Client: A glutamate sits on a helix of my target, a bacterial MPN domain-containing protein, right beside a hydrophobic patch. I have a nanobody design for that site.

The target sequence is: MNNLYKKYLIRLRVVRESKSKIGQTNSPEAVVECVKKEMRNLDREYLVVVHLDNKNNVIGIEEVAKGTLNAAPICSREVFKSAVLCNAQSIILFHNHPSGDAQPSNDDVRSTKILKQAGEIMGIELMDHIIVGSDGMYLSLKGKGLI

The starting nanobody is: QVQLQESGGGLVQAGGSLRLSCAASGNTLRNMVVGWYRQAPGKERELVASIGSSGKTNYADSVKGRFTISRDNAKNTVYLQMNSLKPEDTAVYYCAAVLFWQLGSNYNDPSYWDYWGQGTQVTVSS

How do they meet?

Consultant: All structures and binding effects here come from a computer model's assessment of the interface, not from measurement. Numbering is sequential along each chain, with no antibody scheme. Your glutamate is E29, and binder S53 in CDR2 hydrogen-bonds to it. From CDR3, F100 rests against target P28, E29, V32, I92 and I130, while L99 covers target P28, N56 and M127. CDR1 lies along the target loop from N54 to N57. Each candidate is compared with the template, the best design so far.

Client: What does N31Y do in CDR1?

Consultant: Predicted affinity is far lower. Binder N31 fits against target P28 and N56, and hydrogen-bonds to N57 and the backbone of K55. With tyrosine, no reliable binding arrangement emerges. The ring is probably too bulky for a spot where a small amide can satisfy the loop's polar groups.

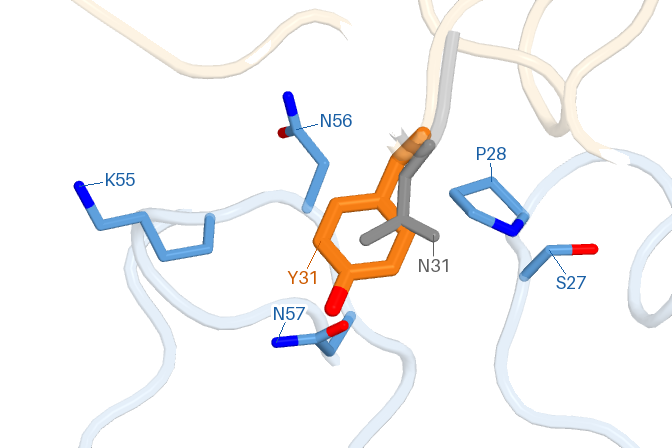
N31Y is overlaid on the template's pose near target S27, P28, K55, N56 and N57, with the old side chain gray, the new one orange and target residues blue. Dashes in these pictures mark polar contacts in a single prediction; the text counts only contacts that most of the models share.

Client: And N31G, S53K and F100L together?

Consultant: That candidate is predicted to bind much more weakly, and its placement is uncertain. Glycine removes the amide that bonds to the target loop, lysine replaces the hydroxyl that meets target E29, and leucine offers the hydrophobic patch less surface. Any of these could be responsible.

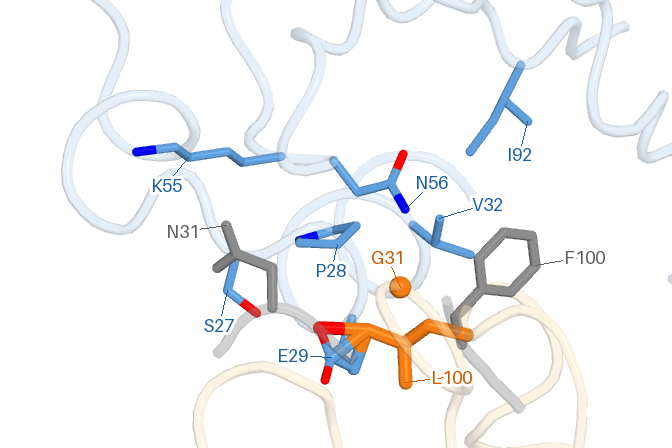
F100L and N31G are shown with target P28, E29, V32, K55, N56 and I92.

Client: How about T28N, in CDR1?

Consultant: Computed binding is essentially unchanged, so the template stays. Binder T28 leans on target K55, whereas the asparagine finds no lasting partner and the nanobody sits differently. That suggests the threonine's contact is dispensable, though the altered pose clouds the comparison.

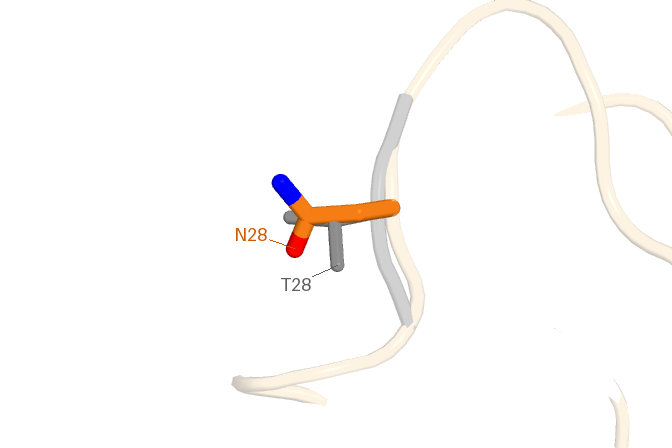
T28N is shown with the old binder overlaid on the new pose and no target residue near enough to draw.

Client: What happens with G52A and S53E in CDR2, plus L99V?

Consultant: The modelled interface deteriorates sharply, leaving no trustworthy pose. Binder G52 only grazes target E29, but S53 bonds to it through both side chain and backbone. A glutamate there would plausibly repel E29, and valine may be too short to cover what L99 does. The effects cannot be separated.

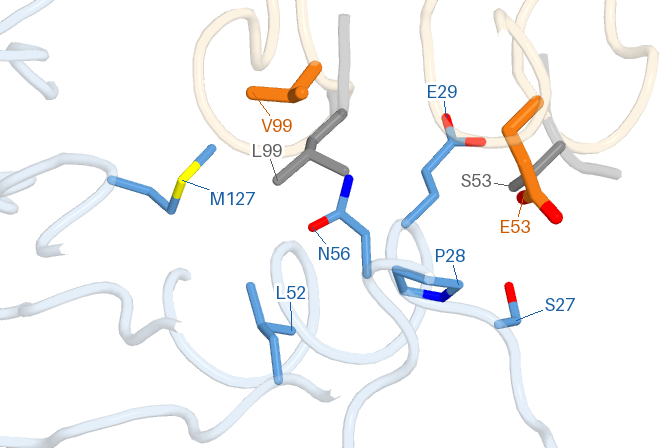
L99V and S53E are shown with target S27, P28, E29, L52, N56 and M127.

Client: Take R30Y, L99Q and F100W.

Consultant: Computed binding goes down. The tryptophan keeps target P28, E29, V32 and I92, trading I130 for L52 and N56. Glutamine gives up the leucine's packing and merely brushes target K142, while binder position 30 remains peripheral. The nanobody shifts: its W101 gains contacts with target V32 and K36, but its N27 and T28 let go of target N54 and K55. The losses appear to outweigh the gains.

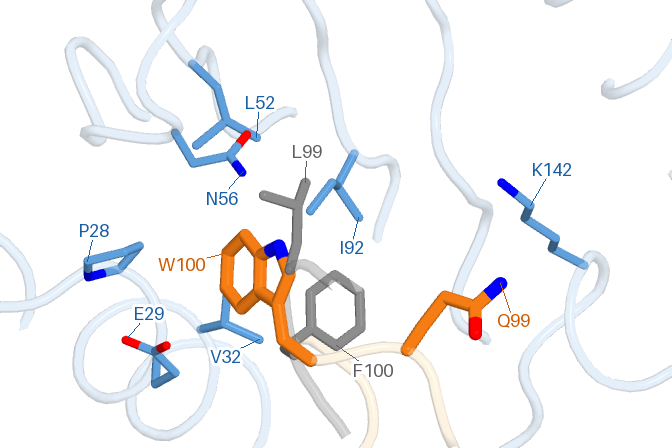
F100W and L99Q are shown with target P28, E29, V32, L52, N56, I92 and K142.

Client: What about V98D, F100M and Q102S, all in CDR3?

Consultant: The set is computed to be strongly unfavorable, and no dependable complex forms. Binder V98 hardly reaches target K142, whereas F100 covers the hydrophobic patch and Q102 hydrogen-bonds to target S140. Exchanging a rigid ring for flexible methionine may hurt, as may the new charge nearby.

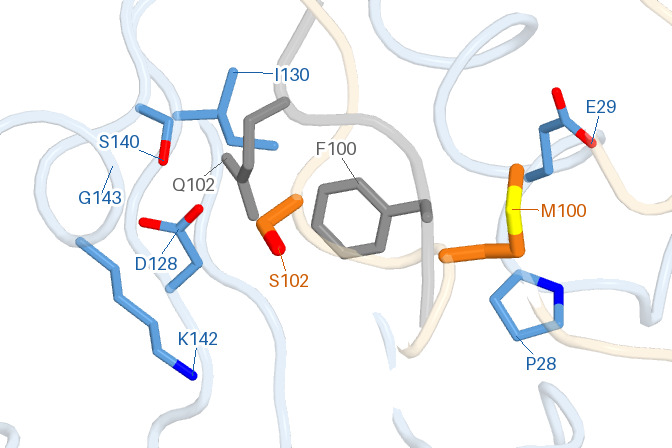
F100M and Q102S are shown with target P28, E29, D128, I130, S140 and K142.

Client: And M32T, F100V and L103I?

Consultant: Predicted affinity is much lower, with no clear docking position. Binder M32 only skims target N56, while L103 lies against target Y138 and bonds to it through the backbone. Valine seems too small to span the surface under F100, although all three new residues branch near the backbone and could alter the loops' shapes.

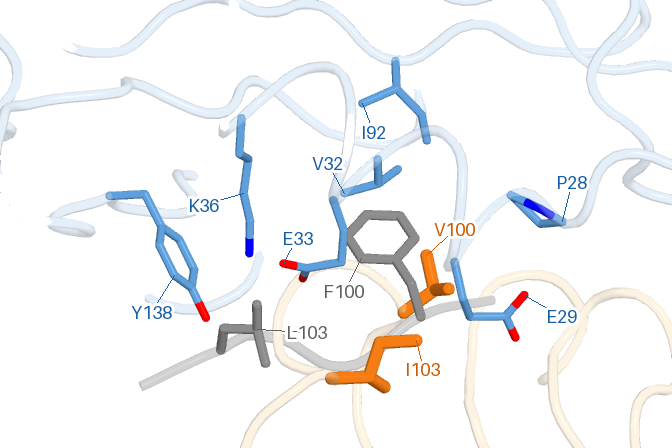
F100V and L103I are shown with target P28, E29, V32, K36, I92 and Y138.

Client: What does L103H do alone?

Consultant: It is predicted to bind more tightly, and this candidate becomes the template. The contacts don't explain why. Histidine loses the leucine's packing and backbone hydrogen bond with target Y138, keeping only a glancing touch, and binder Y112 loses its bond to target G143.

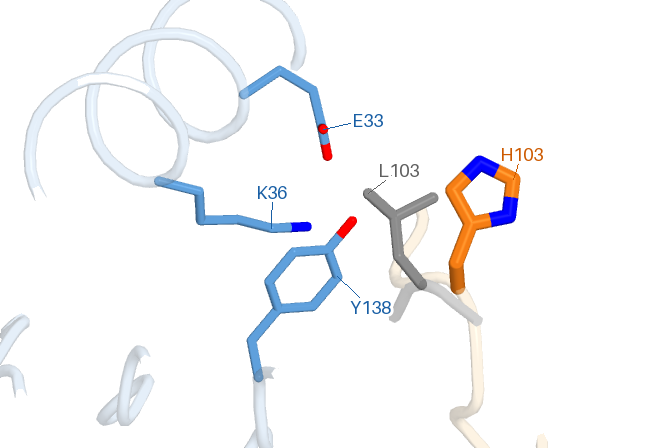
L103H is shown with target E33, K36 and Y138.

Client: How does L99N fare on that template?

Consultant: Computed binding goes down steeply, and the nanobody can no longer be placed with confidence. Asparagine is close to leucine in size but polar. Since the leucine in the starting design nestles against target P28, N56 and M127, the likely lesson is that this position needs nonpolar bulk.

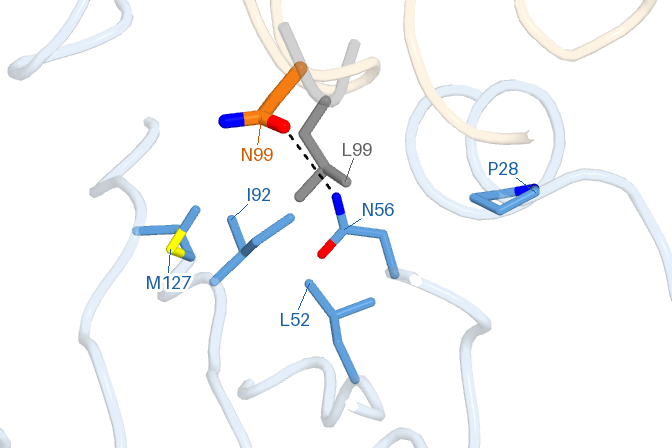
L99N is shown with target P28, L52, N56, I92 and M127.

Client: What about S53T, F100Y and Q102G?

Consultant: The modelled interface improves, and all three enter the template. Threonine keeps the serine's hydrogen bonds to target S27 and E29 and adds packing against S27. Tyrosine still covers target V32, I92, D128 and I130, and now hydrogen-bonds to D128. Glycine surrenders the glutamine's packing against target S140. Meanwhile, target E29 gains a contact with binder V33 and a backbone-to-backbone bond with binder L99. A hydroxyl meeting an acid at the patch's edge is an appealing explanation, but no replacement is isolated here.

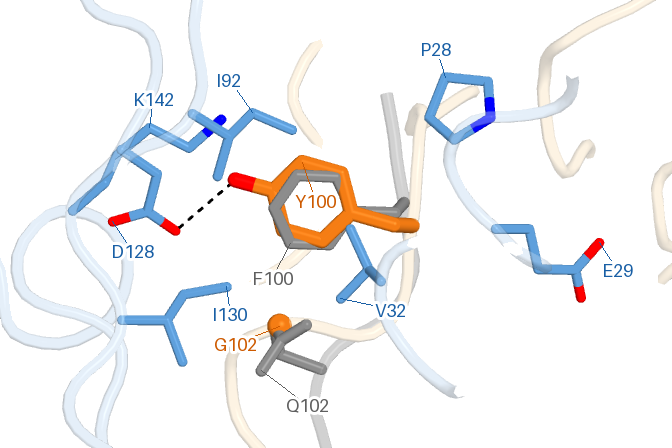
F100Y and Q102G are shown with target P28, E29, V32, I92, D128, I130 and K142.

Client: And Y100R by itself?

Consultant: That replacement is computed to be highly unfavorable, with no convincing pose. Arginine could in principle pair with target D128, but it lacks the aromatic ring that lies on V32, I92 and I130. A complementary charge apparently cannot make up for that hydrophobic coverage.

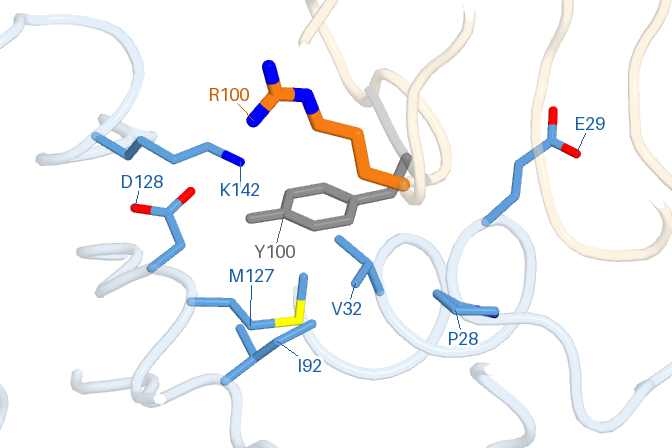
Y100R is overlaid on the template's pose near target P28, V32, I92, M127, D128 and K142.

Client: What does G52R do in CDR2?

Consultant: Predicted affinity is higher, so R52 joins the template. Where glycine scarcely reaches target E29, arginine lies along it and forms a salt bridge. Binder H103 also settles against target S140. The gain probably comes from giving the glutamate a positive partner while binder T53 keeps its hydrogen bonds.

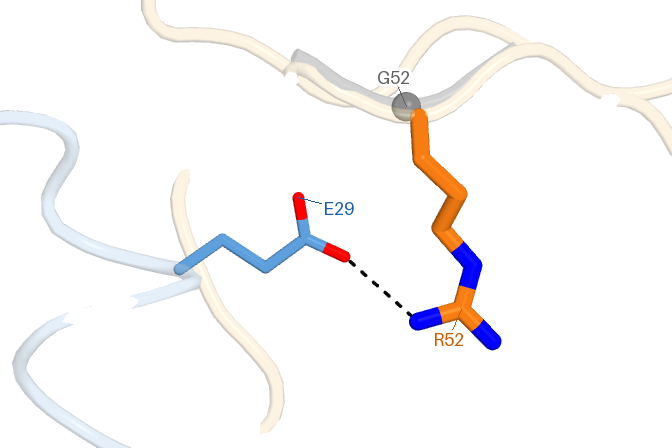
G52R is shown with target E29.

Client: Take L99P, Y100L and G102S.

Consultant: This candidate is predicted to bind more weakly. Proline touches target N56 and M127 but loses P28 and the backbone bond with E29, possibly because it has no amide hydrogen. Leucine at 100 retains target P28, V32 and I92 and adds M127, but loses I130 and the bond to D128. Serine, like the glycine, makes only faint contacts. The pose also shifts, bringing binder D114 near the like-charged target E125, so several causes are plausible.

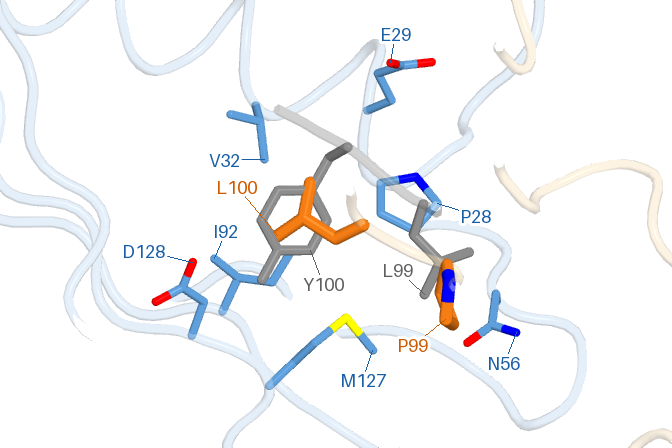
Y100L and L99P are shown with target P28, E29, V32, N56, I92, M127 and D128.

Client: How about T53N, Y100R and G104A?

Consultant: The modelled interface deteriorates badly, and no settled arrangement remains. Y100R is very damaging alone in the earlier template, so it may suffice here. Asparagine could also disturb the threonine's bonds to target S27 and E29, while binder G104 has only a light touch on target Y138 to lose.

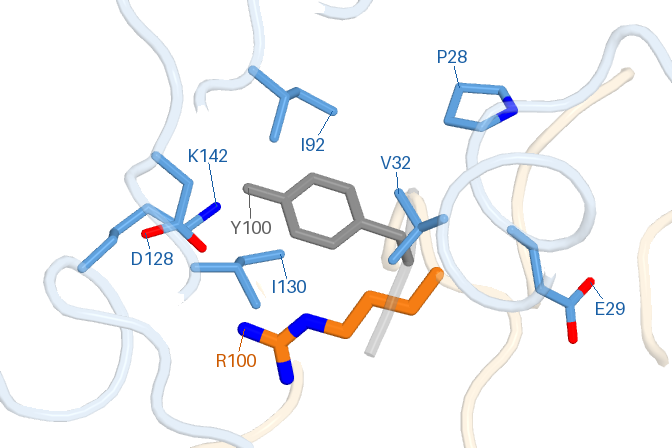
Y100R is overlaid on the template's pose near target P28, E29, V32, I92, D128 and I130.

Client: And R52H, Y100S and D114T?

Consultant: Predicted affinity is far lower, without a credible pose. The replacements remove the binder side chains that form salt bridges with target E29 and K142, along with the ring on the hydrophobic patch. Serine has a hydroxyl but is presumably too short to reach target D128. How the damage divides is unknown.

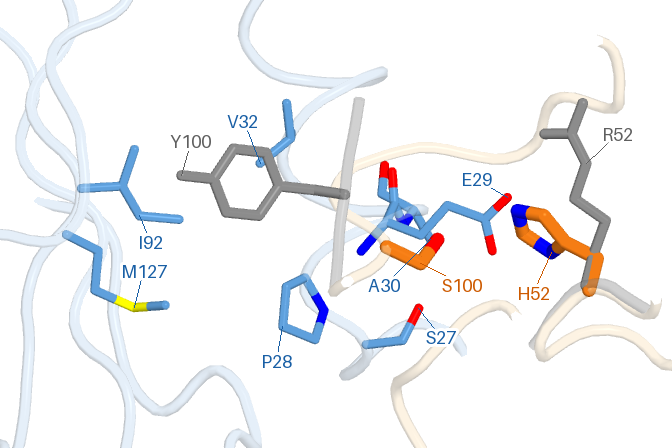
Y100S and R52H are overlaid on the template's pose near target S27, P28, E29, V32, I92 and M127.

Client: What about M32F in CDR1, with S105E and Y107Q in CDR3?

Consultant: Computed binding goes up, and all three are carried forward. None of the old side chains holds a consistent target contact in the template. Now binder F32 just brushes target N56, binder Q107 remains unengaged, and binder E105 sits near target E33, a like charge that would ordinarily repel it. These contacts leave the gain unexplained.

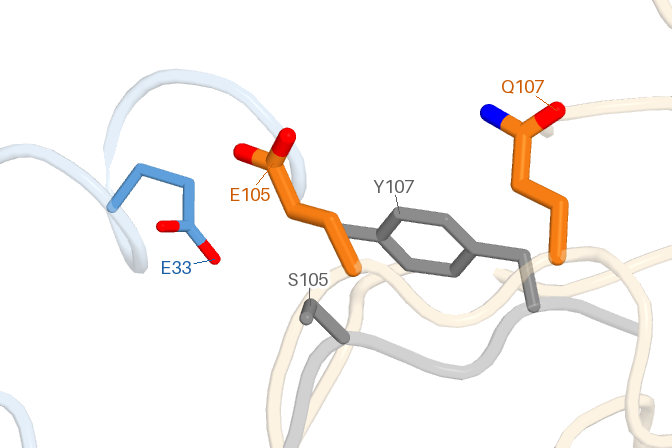
S105E and Y107Q are shown with target E33.

Client: Which design comes out best overall?

Consultant: That one, which carries M32F, G52R, S53T, F100Y, Q102G, L103H, S105E and Y107Q. It is predicted to bind far more tightly than the starting nanobody, with a confidently modelled interface.

Its sequence is: QVQLQESGGGLVQAGGSLRLSCAASGNTLRNFVVGWYRQAPGKERELVASIRTSGKTNYADSVKGRFTISRDNAKNTVYLQMNSLKPEDTAVYYCAAVLYWGHGENQNDPSYWDYWGQGTQVTVSS

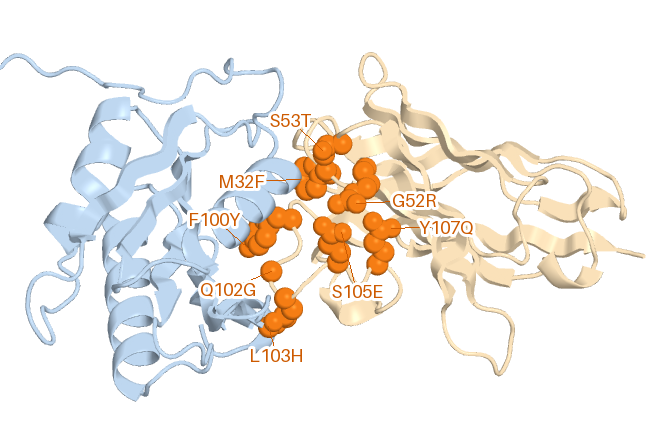
The whole final complex is shown with the target pale blue, the binder pale orange and the side chains that differ from the start as orange spheres.

Client: So what does this target want from a binder?

Consultant: The predictions favor an aromatic ring at binder position 100, over target P28, V32, I92 and I130. In the best design it is tyrosine, which also hydrogen-bonds to target D128 and K142. Beside it they favor nonpolar leucine at 99. Target E29 is best served by arginine at binder position 52 and a small hydroxyl side chain at 53, and the target loop around N56 by the compact amide of binder N31.

At the edge, they favor histidine at binder position 103, which ends up against target L139, S140, G143 and K144. Binder D114 keeps its salt bridge to target K142, although its contribution is never isolated.

The clearest things to avoid are a bulky ring at binder position 31, a polar amide at 99 and arginine at 100. Other nonaromatic residues or tryptophan at 100, and charged residues at 53, also accompany lower predicted affinity, but only in combinations, so those warnings are less certain.